Fitting a minibinder to a TetR domain from Polystyrenella longa

A phenylalanine on one of the target's helices sits amid a cluster of greasy side chains, within reach of both helices of the starting binder. The target is the TetR C-terminal Proteobacteria type domain-containing transcriptional regulator from Polystyrenella longa, and the binder is a 76-residue miniprotein.

Target: MILETLISESVRLEEVARFYFQKVLVPTRRMFKRFVKKGIDKGEFRDTPIVNEPIVIVGPALMAAVWKLKFENAEKLNTIRWIEAYFDLVIQGLQNTDQT

Starting binder: MSIEDLSPDEKKELERLLEKLNKIPEILMRFLEKFKKIVDAVESTDASSEFIRSSLKRIAELIYDAALQVVRVIFS

Folding the sequences together gives this model.
Amino acid sequence: MILETLISESVRLEEVARFYFQKVLVPTRRMFKRFVKKGIDKGEFRDTPIVNEPIVIVGPALMAAVWKLKFENAEKLNTIRWIEAYFDLVIQGLQNTDQT
Amino acid sequence: MSIEDLSPDEKKELERLLEKLNKIPEILMRFLEKFKKIVDAVESTDASSEFIRSSLKRIAELIYDAALQVVRVIFS
Repeated sequence: MILETLISESVRLEEVARFYFQKVLVPTRRMFKRFVKKGIDKGEFRDTPIVNEPIVIVGPALMAAVWKLKFENAEKLNTIRWIEAYFDLVIQGLQNTDQT
Repeated sequence: MSIEDLSPDEKKELERLLEKLNKIPEILMRFLEKFKKIVDAVESTDASSEFIRSSLKRIAELIYDAALQVVRVIFS
């Protein structure tokens, strides 16, 4: 009884996860690769594993959102400063280091 | 066992979860529309390095905003 209910919930969660993977994560990865390719062509970006691993980019944003909504009693999250730091981290990972 | 064997409290919680599952796809599709517009603009123009850099910042802001909306729904 309770086990069948939990299994039914697991199937429902898998359907949501499959939707996220197929309808959001795959297109996001494809569009991010297109964006990075343009930056490579202009000499701004380098080819890097980051373009193939969107979880590395999305993960910190999810954690910041959780912090903003659930953990600010411990320490306030300044959204503007956080976004600037997040952007700095991402650009440093993408930026072409060949300056000579 | 079937869903009809759930207590009234369990059925109410399941209905709440299903409601959240319906809201999240809308948030994520709206994120994709905005992301696509940024990428299309960069691809369809002779974008400068500065435009590409500022576009990356807009993408970072979109990712955070979408994450916040999704997490807000989950915790509602």

That phenylalanine is the target's F35. The binder's first helix runs along the target's Y20, V24, T28 and M31, while its second covers the stretches from A61 to K70 and T79 to L94.

Nothing here is measured: the structures are computed, and each effect comes from comparing how a prediction model rates the interfaces. Every round makes its substitutions in the template, the best binder so far.

1. What happens with M29Q and A60L together? The binder's M29, in the first helix, has no lasting hold on the target, and A60, in the second, touches the target's Y86. Predicted affinity rises, and this variant becomes the template. Q29 stays clear, while L60 reaches the target's F87 and V90 as well as Y86. Leucine plausibly fills hydrophobic space that alanine leaves empty, though the paired change prevents giving it sole credit.

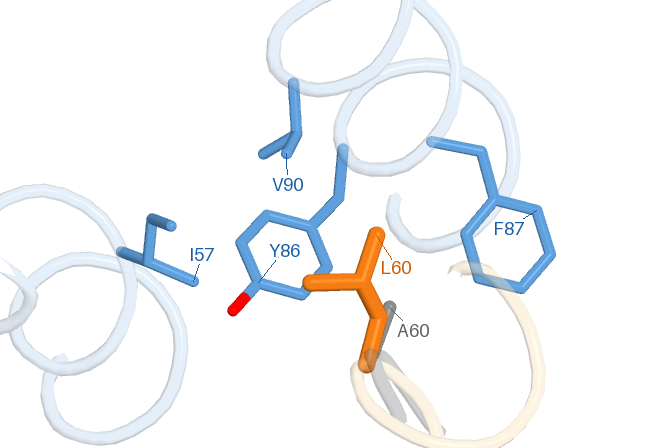
A60L beside the target's Y86, F87 and V90, with the old side chain in gray, the new one in orange and target residues in blue. Here and below, any dashes link polar atoms that lie close in one sampled model; only those that persist from model to model count as bonds in the text.

2. How do L56S and L68V fare in the second helix? The binder's L56 nestles among the target's F35, F45, V90, I91 and L94, and L68 lies against its A65, K68 and L69. The pair lowers predicted affinity and is dropped. S56 keeps only the target's F35, and V68 only A65. Both shorter side chains give up nonpolar contact, so either or both could be responsible.

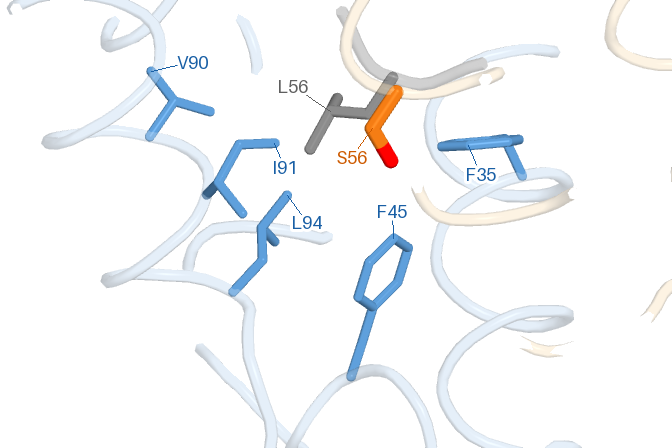
L56S with the target's F35, F45, V90, I91 and L94.

3. What does A67M do? The binder's A67, in the second helix, faces the target's A61 and L62. Predicted affinity holds about level, so the template stays. Methionine meets the same residues, suggesting that its flexible chain fits but finds nothing new to grip.

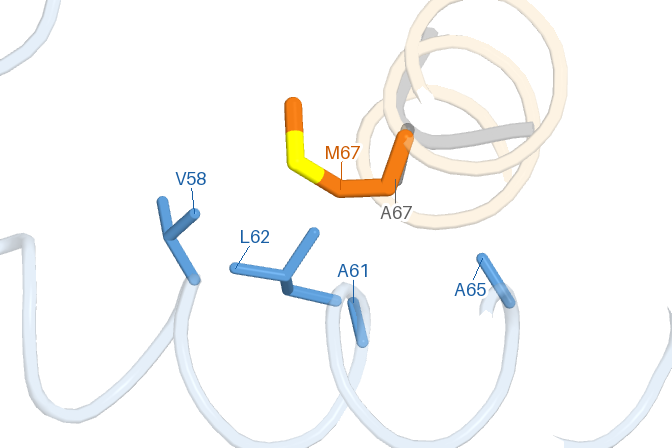
A67M near the target's V58, A61, L62 and A65.

4. Does side-chain length matter in D40E? The binder's D40, in the first helix, forms a salt bridge with the target's R34. There is little change in predicted affinity, and aspartate stays. E40 only grazes R34, so this bridge seems dispensable, perhaps because the binder's E43 also pairs with that arginine.

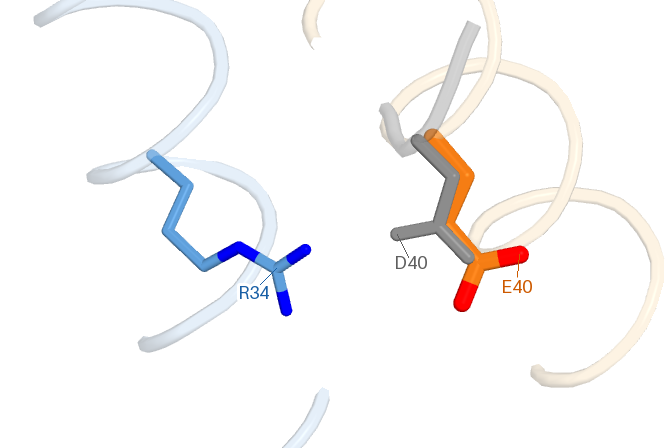
D40E and the target's R34.

5. What comes of S7V? The binder's S7 lies in the loop before the first helix and has no regular partner on the target. Predicted affinity hardly moves, and serine remains. Valine finds no partner either, so its added hydrophobic surface probably goes unused.

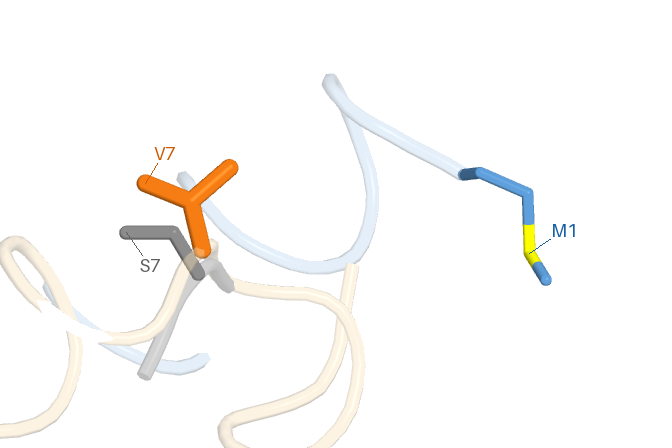
S7V with the target's M1.

6. How does the second helix respond to V71P? The binder's V71 rests against the target's A65, V66 and L69. Predicted affinity falls, and the substitution is discarded. P71 retains only L69. Proline also lacks the backbone NH needed for helical hydrogen bonding, so local distortion may add to the lost packing.

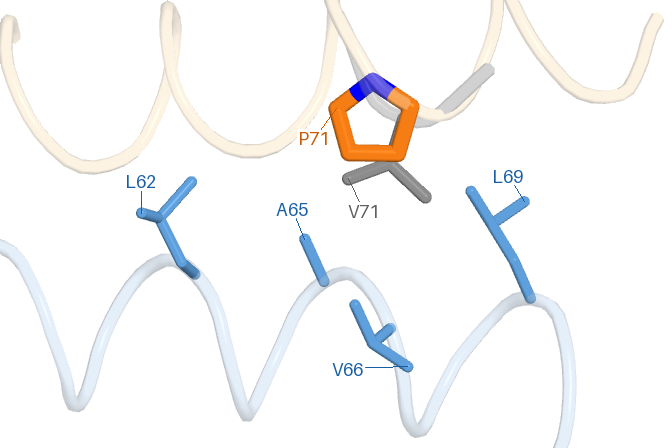
V71P facing the target's L62, A65, V66 and L69.

7. What about L14M with I52L? The binder's L14, in the first helix, touches the target's E9, while I52, in the second, contacts its F35, K38, G39, K42 and F45. Predicted affinity is much the same, and neither is kept. M14 still meets E9. L52 trades the target's F35, K38 and F45 for E44, which also gains a hydrogen bond from the binder's S49, possibly offsetting the loss.

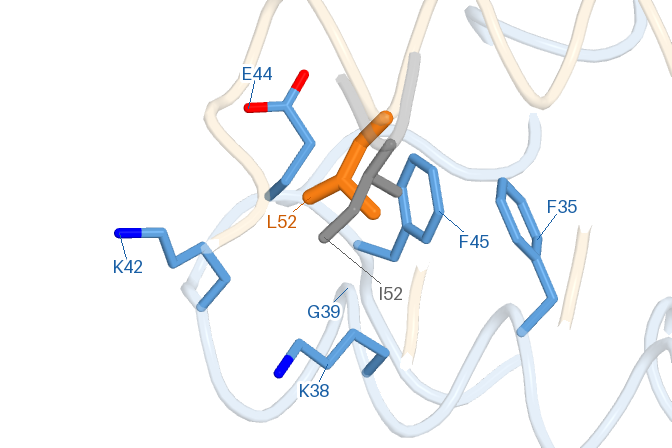
I52L among the target's F35, K38, G39, K42, E44 and F45.

8. What follows when E43Q removes a charge? The binder's E43, late in the first helix, leans on the target's R34 and forms a salt bridge with it. The swap leaves predicted affinity about where it was, and the template stands. Q43 hydrogen bonds to the backbone of R34 instead, so a neutral polar contact appears adequate here.

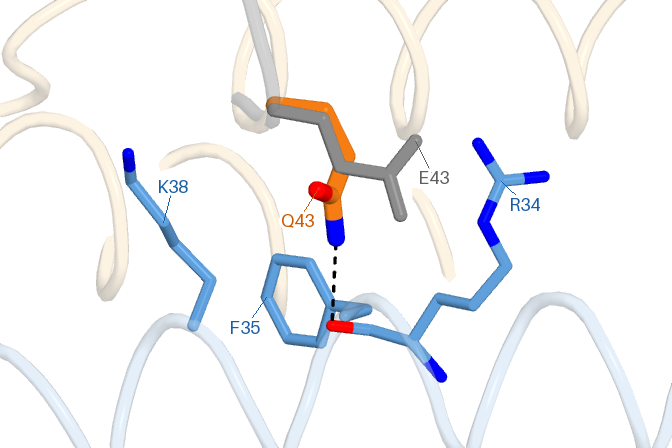
E43Q beside the target's R34, F35 and K38.

9. Where do T45F and R53T lead? The binder's T45, in the loop between helices, brushes the target's K38, and R53, in the second helix, makes a salt bridge with its E44. Predicted affinity drops, and both are set aside. Neither new residue keeps a hold on the target. The lost bridge may matter, as may an exposed phenylalanine in the loop, but this round cannot separate them.

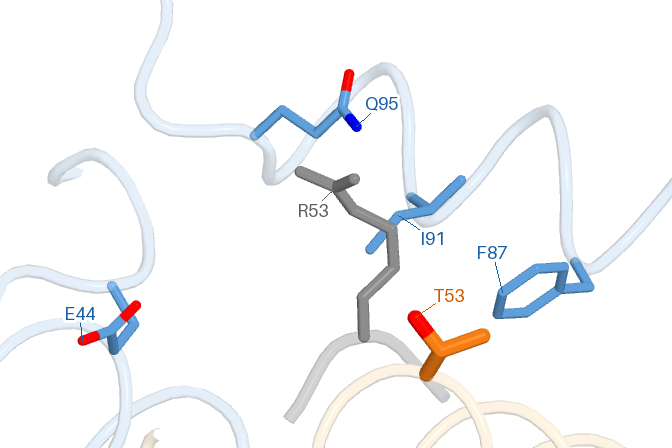
R53T with the target's E44, F87, I91 and Q95.

10. What is the effect of V39F plus F75A? The binder's V39, in the first helix, meets the target's M31 and R34, and F75, ending the second, covers its V66 and K70. Down goes predicted affinity, leaving the template as it is. F39 adds the target's F35, but the binder's D40 loses its bridge to R34, and A75 scarcely reaches K70. Crowding at 39, lost coverage at 75, or both could explain it.

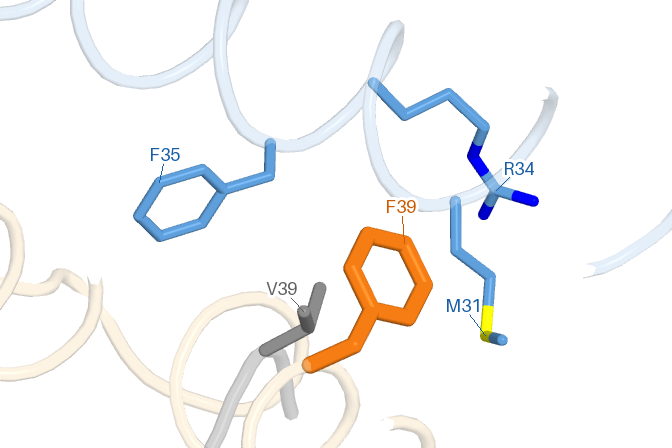
V39F against the target's M31, R34 and F35.

11. How does P25T play out? The binder's P25 sits within the first helix and makes no consistent contact with the target. Predicted affinity rises, and T25 is carried into the new template. It lies against the target's F19 and hydrogen bonds to Y20, while the binder's L18 gains the target's I7. Threonine's methyl and hydroxyl likely suit this aromatic, partly polar patch, and removing proline may also relax the helix.

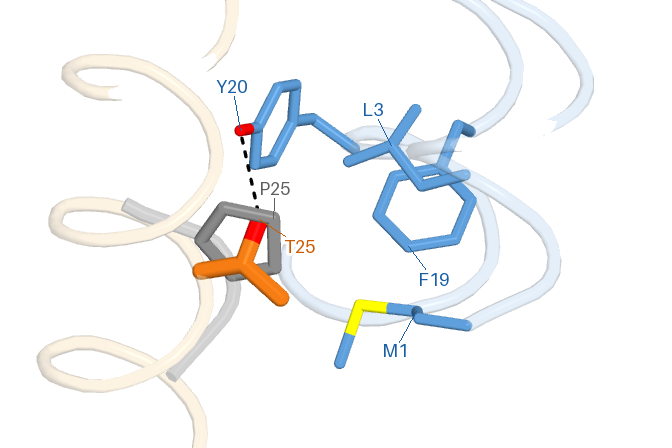
P25T near the target's M1, L3, F19 and Y20.

12. What does I52W make of its surroundings? The binder's I52 now contacts the target's F35, G39, K42 and F45. The result is a fall in predicted affinity, so isoleucine stays. W52 adds the target's K38 and E44 and lets go of K42, while the binder's distant T25 loses F19 and Y20. The bulky ring may shift the whole binder in a way that leucine does not.

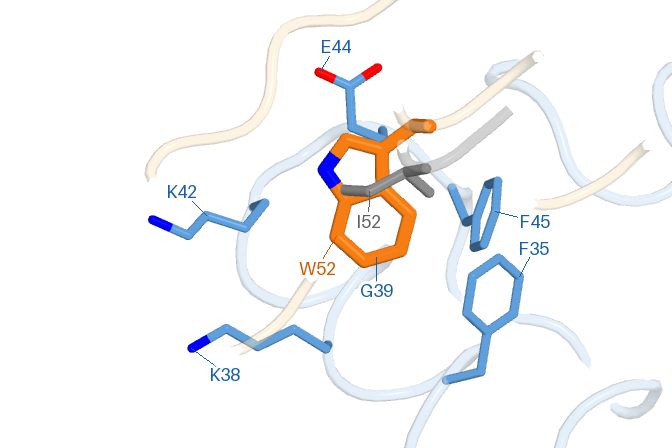
I52W amid the target's F35, K38, G39, K42, E44 and F45.

13. Does F75L register at the end of the second helix? In this template, the binder's F75 touches only the target's K70. Predicted affinity is essentially unchanged, and phenylalanine is retained. L75 reaches the target's L69 as well as K70, suggesting that a sizeable nonpolar side chain serves here without being aromatic.

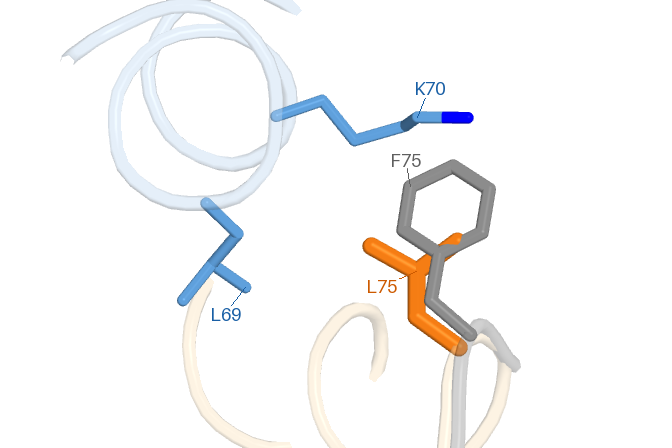
F75L next to the target's L69 and K70.

14. What do L18I and K57R bring? The binder's L18, in the first helix, meets the target's I7, and K57, in the second, lies along its F87. Together they make little difference to predicted affinity and are not adopted. Each keeps its partner, as might be expected when size and chemistry change so little.

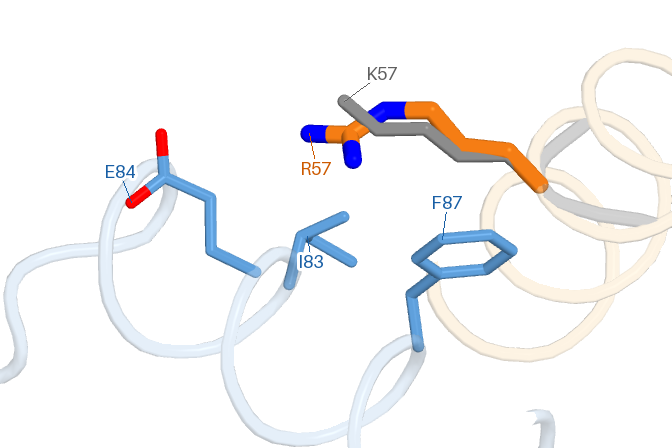
K57R with the target's I83, E84 and F87.

15. How is E61Y received? The binder's E61, in the second helix, touches the target's I83. Predicted affinity stays roughly level, and the template keeps its glutamate. Y61 also meets just I83, so the ring apparently finds no pocket to fill.

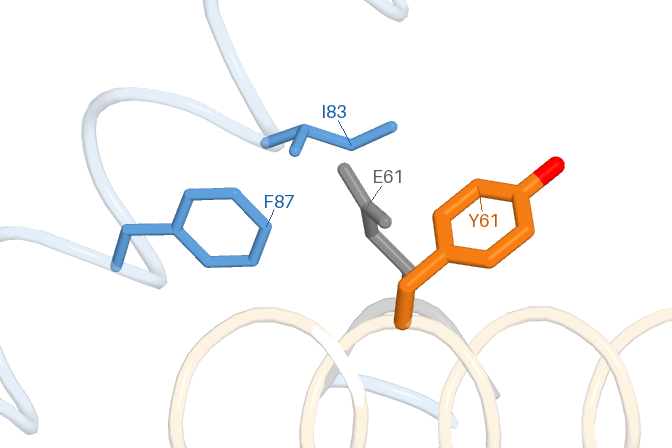
E61Y beside the target's I83 and F87.

16. And K57R on its own? The binder's K57 again starts out against the target's F87. No real shift in predicted affinity follows, so lysine remains. R57 holds the same contact, probably because either residue can lay its hydrocarbon stem along the ring.

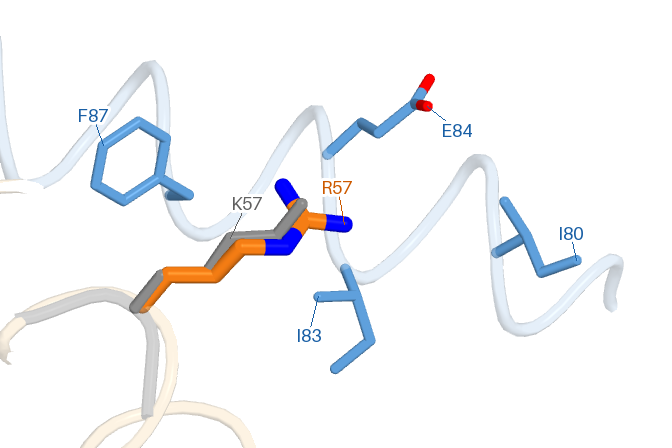
K57R near the target's I80, I83, E84 and F87.

17. What happens when I52L is paired with Q69R? In the binder's second helix, I52 touches the target's F35, G39, K42 and F45, while Q69 has no settled partner. Predicted affinity comes out about even, and neither is taken up. L52 contacts the target's G39 and E44, R69 finds nothing, and the binder's R53 loses its bridge to E44. The contacts do not explain why these losses cost so little.

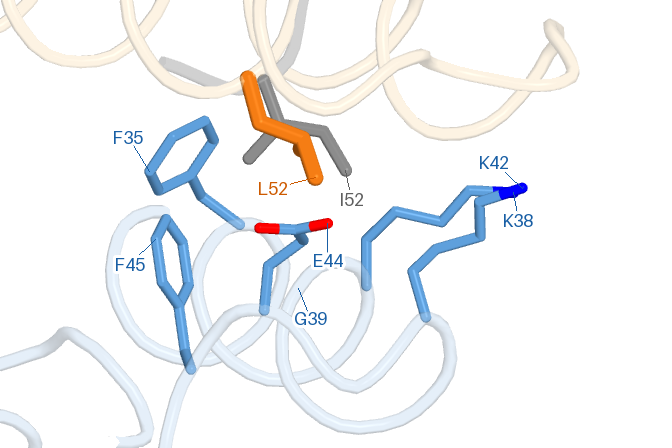
I52L with the target's F35, K38, G39, K42, E44 and F45.

The best design overall is the template from round 11, carrying P25T, M29Q and A60L. Its predicted affinity is far higher than that of the starting binder, and its interface is modelled with confidence.

Final binder: MSIEDLSPDEKKELERLLEKLNKITEILQRFLEKFKKIVDAVESTDASSEFIRSSLKRILELIYDAALQVVRVIFS

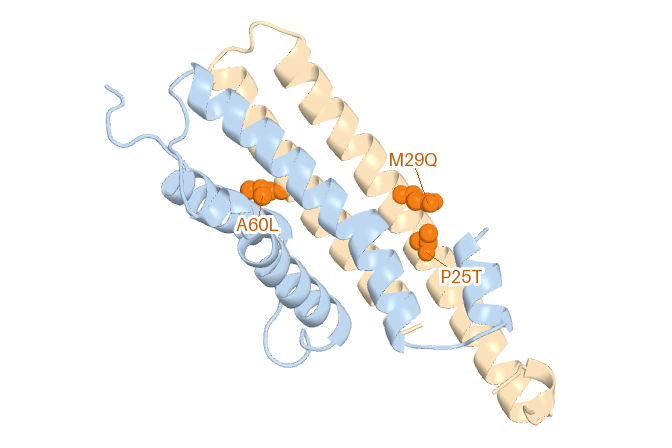
The final complex, with the target in pale blue, the binder in pale orange and the side chains that differ from the start as orange spheres.

So what does this target want? The predictions favor a broad nonpolar face on two intact helices. On the binder's second helix, that means leucines at 56 and 60 against the target's F35 and its Y86 to L94 patch, and L68 and V71 against its A65 to L69 stretch, although the leucines were changed only in paired substitutions. On the first helix, they favor threonine at 25, offering packing and a hydrogen bond to the target's F19 and Y20. The binder's L28, L32, F35 and Y64 also line the modelled interface but were never varied.

Binder position 52 suits isoleucine or leucine, and 75 takes phenylalanine or leucine. The salt bridges from positions 40 and 43 can each be given up singly at little predicted cost, and extra bulk at 61 or 67 brings no gain. The predictions argue against proline at 25 or 71 and tryptophan at 52. Less certainly, since these changes came in pairs, they also discourage shrinking 56, 68 or 75, putting phenylalanine at 39 or 45, and replacing R53 with threonine.